Target, a DUF4880 domain-containing protein from Burkholderiales: MTQEQDDPIWSTAWQWVQREYDHESFDARARAEMTAWLLADPLHRKAYDRAARLWLLAGLVPPAATE

Starting binder, a nanobody: QVQLQESGGGLVQAGGSLRLSCAASERISNFFFMGWFRQGPGKEREFAAAINISLGIAYYADSVKGRFTISRDNDKNTVYLQMNSLKPDDTAVYYCAAIPRNTGGSNRGQRRFAYWGQGTQVTVSS

The predicted pose of the binder on its target:
Amino acid sequence: MTQEQDDPIWSTAWQWVQREYDHESFDARARAEMTAWLLADPLHRKAYDRAARLWLLAGLVPPAATE
Amino acid sequence: QVQLQESGGGLVQAGGSLRLSCAASERISNFFFMGWFRQGPGKEREFAAAINISLGIAYYADSVKGRFTISRDNDKNTVYLQMNSLKPDDTAVYYCAAIPRNTGGSNRGQRRFAYWGQGTQVTVSS
């Protein structure tokens, strides 16, 4: 879909995945806020799941031996 | 050092079930995702299932959805893969893997599955 770059739901979902990955910024308050956002609208959960799947796909590449 | 140890593999007839376990050497709350990958004979390694550790949300490859269930037990530092309705095509070495959370410092930039187990063989006979 050509609108995903400007989609605020997608941007928010991606930001939540990034924050969730960052242990120092993802405390109990952030988790509760994210959970409330996910439950507020099925489109929010759909966008989050899409973002999480992209994160999982990036994880399929083995770590570089020289880095 | 983080170590992941798989168990529960074996030989099973088609239609049967197996439960794989992956025990971690540290608290699994230190991980963003834990999951299972598999590599069948003559095939490339493929994603099977993963679970978001903090939320408990599970994700599955289409080939296993509805038949496999991933779960976690934080108290035992263990992730499980319940495999039901097994087919010969499910024959593979199954690997446990984990994405660490970014804690700053040495973990920065590790967005990949950085920790891997040695694998456990699952063989489904027809």

The site is mostly helical. Target Y48, A52, W55, L56 and L60 offer nonpolar surface beside charged D49 and R53, while target E20 leads into a loop running from Y21 to E24. Numbering is sequential along each chain, not by an antibody scheme, and all mutations are in the binder. Every structure and binding change here is computed, not measured.

## Variant 1

Problem: Binder S54 grazes target E20, F26 and R31. Binder Y59 hydrogen-bonds to target D49 and packs against A52, R53 and L56, while binder R112 bonds to target V61's backbone. Does S54N+Y59K+R112G enhance binding?

Solution: No, predicted binding falls sharply, with no reliable pose. Lysine near target R53 may be repelled, but the three effects cannot be separated.

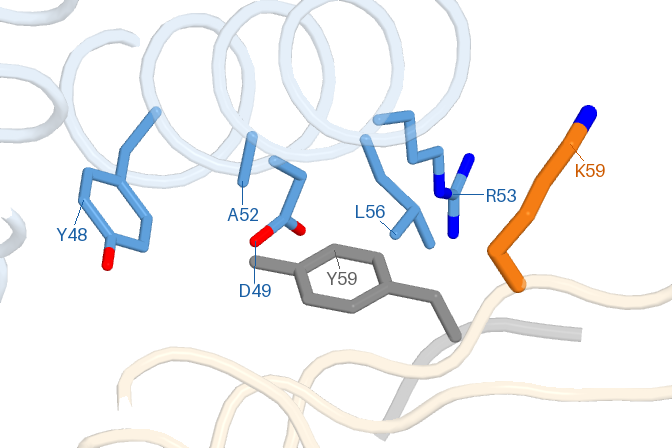
Y59K beside target D49, R53 and L56, with the old side chain gray, the new one orange and target residues blue. Dashes in these pictures mark polar contacts in a single prediction; the text follows the consensus of the predictions, so the two can differ.

## Variant 2

Problem: Besides Y59's contacts, binder R101 touches target H23, and binder F113 lies against target L56 and G59. Which binds more strongly, Y59A+R101L+F113M or the running best?

Solution: The running best, by a wide predicted margin. The variant's placement is uncertain; removing two rings may leave target L56 poorly covered.

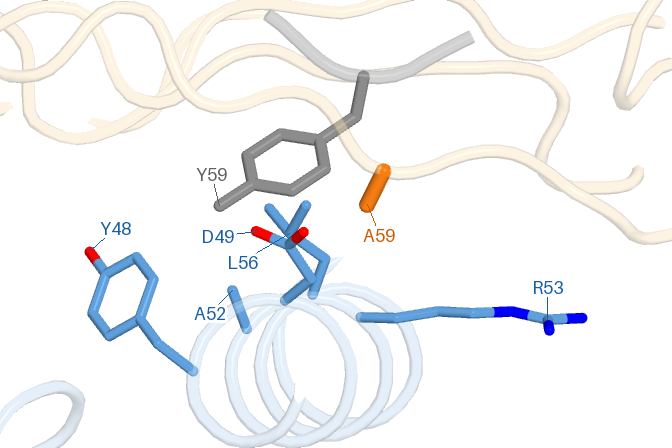
Y59A beside target D49, R53 and L56.

## Variant 3

Problem: Binder F33 rests on target W55 and L56. Binder N102 pairs its backbone with target Y21 and H23. Is F33M+N102S likely to reinforce the interaction?

Solution: No, it is predicted to undermine it, and no clear pose emerges. Serine can still make backbone bonds, so the lost ring is the likelier suspect.

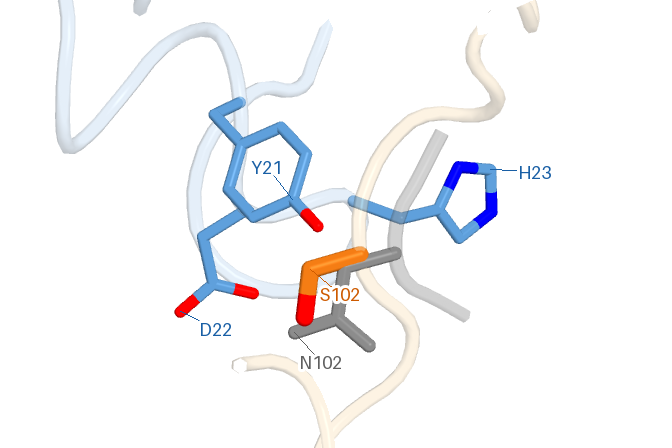
N102S beside target Y21, D22 and H23.

## Variant 4

Problem: Binder F33 covers target W55 and L56, and binder R101 meets target H23. Does F33V+R101I gain or lose affinity?

Solution: It loses much predicted affinity and lacks a dependable pose. Valine may be too short to replace the ring, though isoleucine could also contribute.

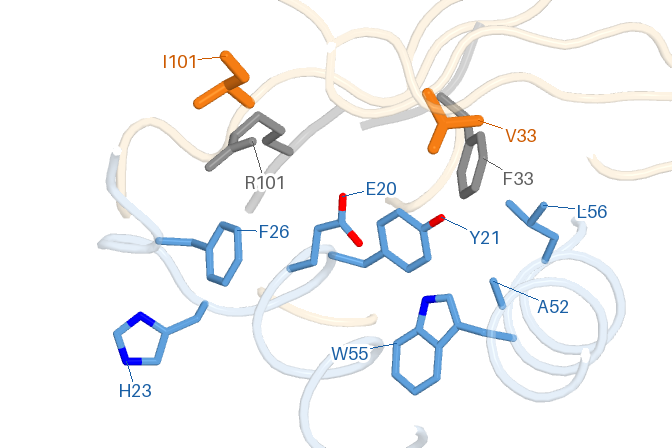
R101I and F33V with target Y21, H23, W55 and L56.

## Variant 5

Problem: Binder L55 touches target M34 and Y48, while binder Y59 and F113 share target L56. Which binds more tightly, L55F+Y59S+F113Y or the running best?

Solution: The running best is predicted to. The variant cannot be placed reliably, but small, polar serine may suit the nonpolar surface around target L56 poorly.

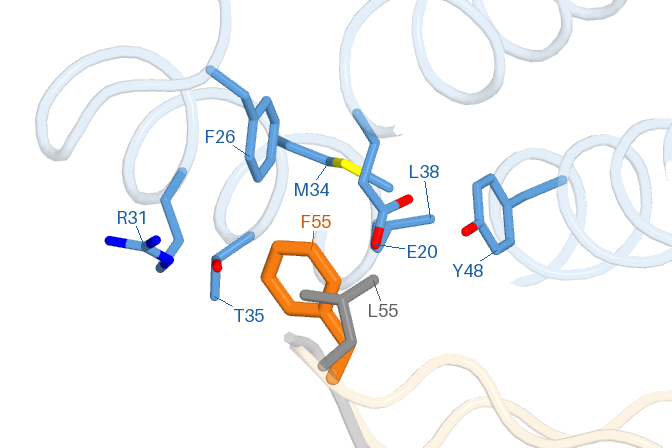
L55F beside target M34, L38 and Y48.

## Variant 6

Problem: Binder F32 nestles among target V17, E20, Y21 and W55, and binder Q110 makes a backbone hydrogen bond with target Y21. Does F32D+Q110V enhance binding?

Solution: No, modelled binding drops steeply, leaving no trustworthy pose. Aspartate plausibly hurts by replacing a ring with negative charge near target E20, although its effect is not isolated.

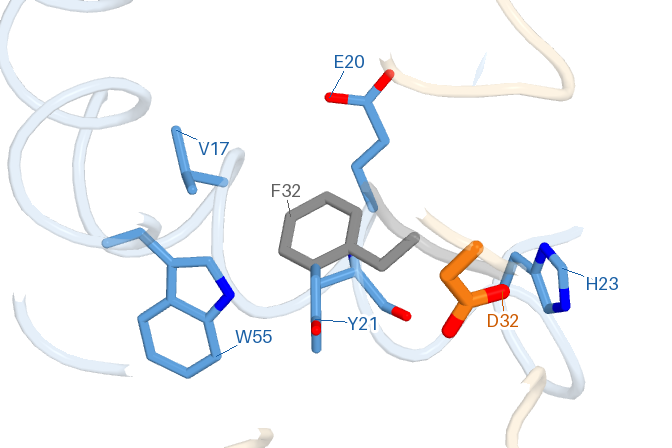
F32D beside target V17, E20, Y21 and W55.

## Variant 7

Problem: Binder R101 touches target H23, binder N102 pairs with the target loop's backbone, and binder G104 has no steady contact. Which binds more strongly, R101F+N102L+G104S or the running best?

Solution: The variant is predicted to be stronger and becomes the running best. F101 spreads across target E20, Y21 and H23. L102 keeps the backbone bonds and adds packing on target D22, while S104 hydrogen-bonds to target E24. Elsewhere, binder I99 gains contact with target W55 as binder R111 loses it. A fuller grip on the loop probably helps, with no single mutation credited.

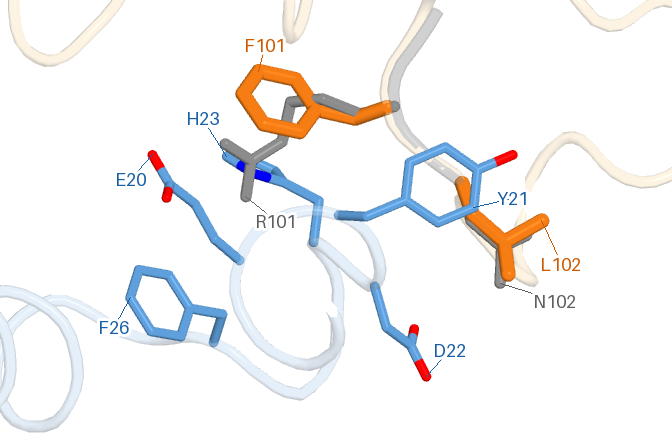
N102L and R101F beside target E20, Y21, D22 and H23.

## Variant 8

Problem: Binder Y59 now hydrogen-bonds to target D49 and touches A52. Binder N107 has no steady contact. Is Y59V+N107G likely to reinforce the interaction?

Solution: Yes, the prediction improves, and both mutations carry forward. V59 gives up the bond and packs against target R53, L56 and L57, while G107 stays out of contact. Binder N52 loses its bonds to target E20 and Y48, and binder S54 picks up E20. Compact, nonpolar valine may fit the target's leucines better than lysine, alanine or serine would, though glycine could help indirectly.

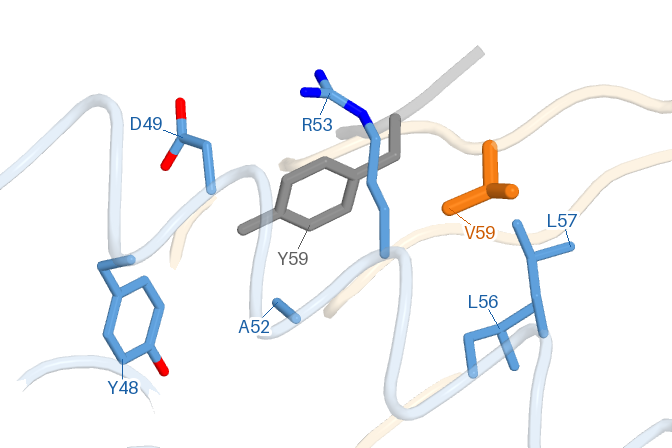
Y59V beside target D49, R53, L56 and L57.

## Variant 9

Problem: Binder S54 and S104 hydrogen-bond to target E20 and E24 respectively, and binder L55 leans on target Y48. Does S54Q+L55H+S104T gain or lose affinity?

Solution: Neither; predicted affinity is about the same, so the running best stays. Q54 loses the E20 bond, H55 adds one to Y48, and T104 holds E24 through its side chain but loses a backbone bond. These exchanges may cancel.

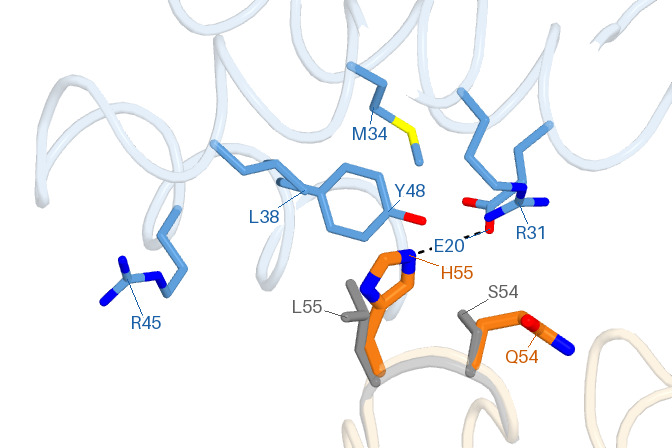
L55H and S54Q with target E20, R31 and Y48.

## Variant 10

Problem: Binder F33 now contacts target A52, W55 and L56. Which binds more tightly, F33M or the running best?

Solution: The running best, by a large computed margin, and the variant has no convincing pose. This lone mutation suggests that a flexible nonpolar chain cannot replace the flat ring, consistent with variants 3 and 4.

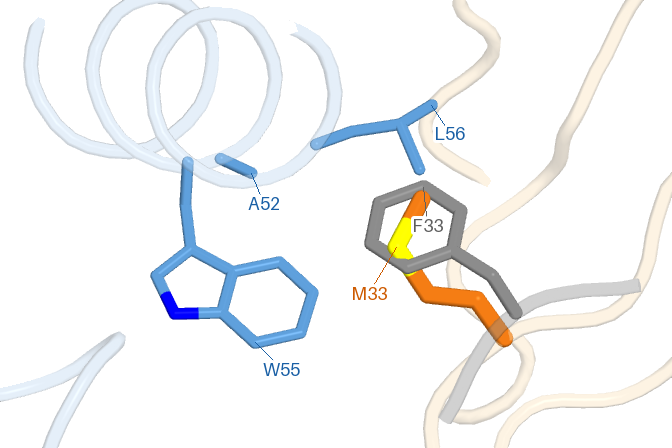
F33M beside target A52, W55 and L56.

## Variant 11

Problem: Binder F32 sits against target V17, E20, Y21 and W55. Does F32W enhance binding?

Solution: No, predicted binding is far weaker, with no settled pose. Being aromatic is apparently not enough: tryptophan may be too bulky for a space that phenylalanine fits.

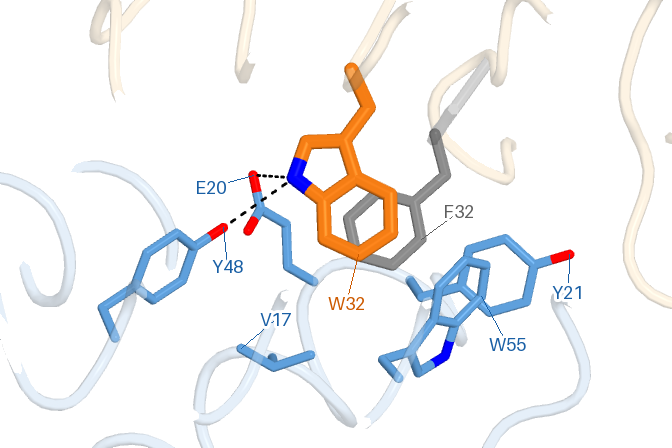
F32W beside target V17, E20, Y21 and W55.

## Variant 12

Problem: Binder I57 packs against target Y48, D49 and R53, and binder F101 against target E20, Y21 and H23. Which binds more strongly, I57T+F101R or the running best?

Solution: The running best is predicted to be much stronger. T57 hydrogen-bonds to target D49 but leaves Y48 and R53. The restored R101 lands near positively charged target R31, and binder L102 loses its packing on the loop. Repulsion and lost packing probably outweigh the new bond.

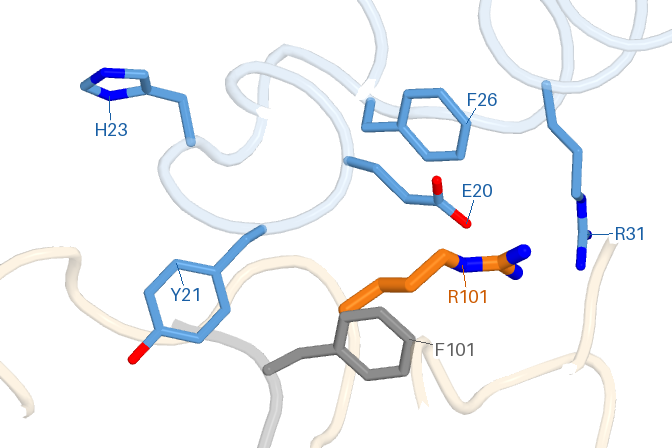
F101R with target E20, Y21, H23 and R31.

## Variant 13

Problem: Binder S54 bonds to target E20, binder L55 touches target Y48, and binder L102 lies along target Y21 to H23. Is S54R+L55D+L102M likely to reinforce the interaction?

Solution: No, it is predicted to weaken it greatly, and placement is unreliable. Arginine near target R31 or aspartate against target Y48 could be responsible, but the cause is unresolved.

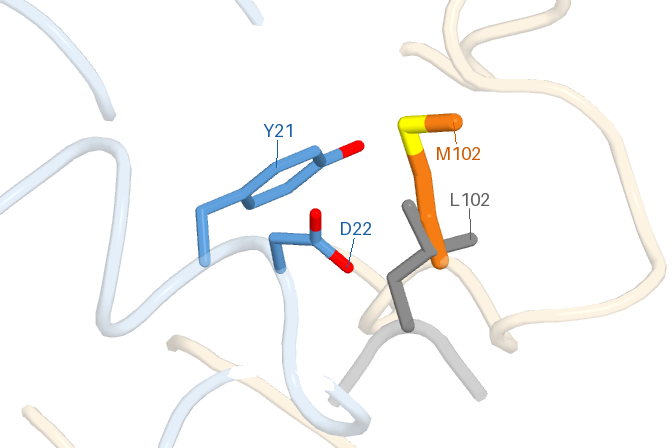
L102M beside target Y21 and D22.

## Variant 14

Problem: Binder N52 now only brushes target Y48. Does N52L gain or lose affinity?

Solution: It gains predicted affinity and becomes the running best. L52 packs against target Y48, and binder T103 reaches target E24, though binder F32 and F33 lose touch with target V17 and A52 respectively. The amide had already lost its hydrogen bonds, so a similarly sized nonpolar group probably serves better beside the ring.

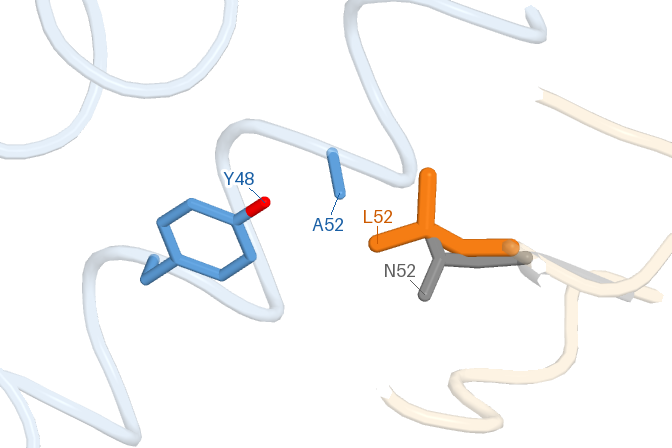
N52L beside target Y48 and A52.

## Variant 15

Problem: Binder P100 makes only glancing contact with target Y21. Which binds more tightly, P100A or the running best?

Solution: The running best, by far in the prediction; the variant has no reliable pose. Contacts do not explain this. Proline's rigidity may hold the binder's CDR3 loop in shape.

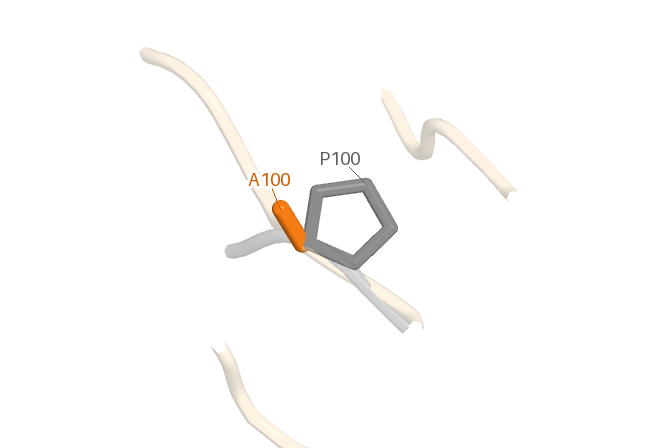
P100A laid onto the earlier design's pose, with no target residue close enough to draw.

## Variant 16

Problem: Binder F32 touches target E20, Y21 and W55, binder S54 bonds to target E20, and binder L102 follows the target loop. Does F32G+S54D+L102R enhance binding?

Solution: No, computed binding falls heavily, with no credible pose. Glycine removes the ring and aspartate may repel target E20, but neither effect can be separated from arginine's.

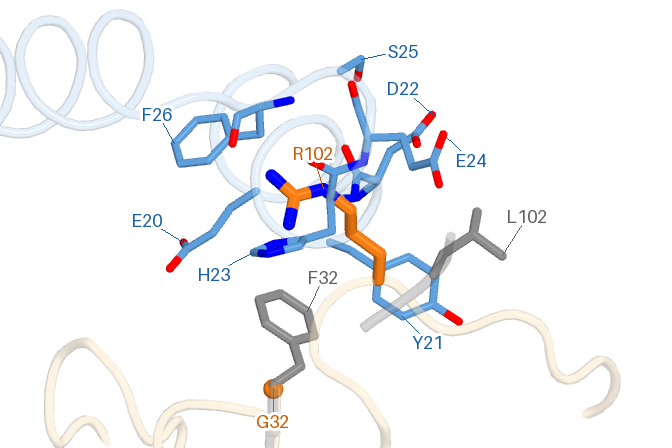
L102R and F32G laid onto the earlier design's pose, with target residues E20 through F26.

## What this target wants

The best design is variant 14, carrying N52L+Y59V+R101F+N102L+G104S+N107G. It is predicted to bind far better than the start, with a confidently modelled interface.

Final sequence: QVQLQESGGGLVQAGGSLRLSCAASERISNFFFMGWFRQGPGKEREFAAAILISLGIAVYADSVKGRFTISRDNDKNTVYLQMNSLKPDDTAVYYCAAIPFLTSGSGRGQRRFAYWGQGTQVTVSS

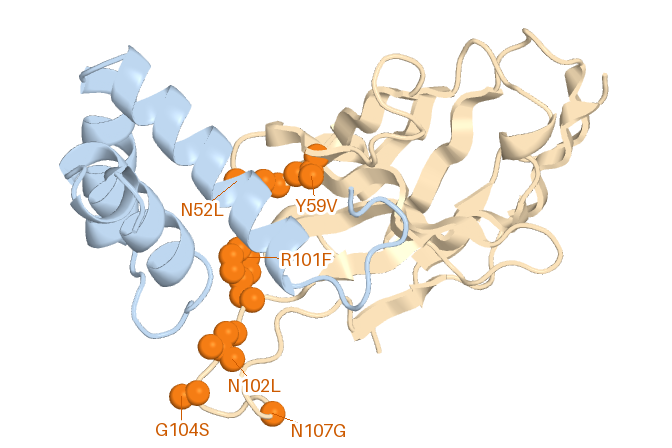
The final complex, with the target pale blue, the binder pale orange and side chains that differ from the start as orange spheres.

The predictions favor phenylalanine at binder 32 and 33, covering target Y21, W55 and L56. Along the target's Y48 to L57 stretch, they favor aliphatic side chains: binder L52, I57 and V59. At the target loop, they favor a ring at binder 101, leucine with backbone pairing at 102, and a small hydroxyl side chain at 104 for target E24, with P100 retained. The preferences at 57, 59, 101, 102 and 104 are less certain because they come from combined mutations.

The predictions disfavor enlarging F32, replacing F33 with a flexible chain and removing P100. More tentatively, they argue against placing like charges near target E20, R31 or R53, and against giving up broad nonpolar packing for a single hydrogen bond.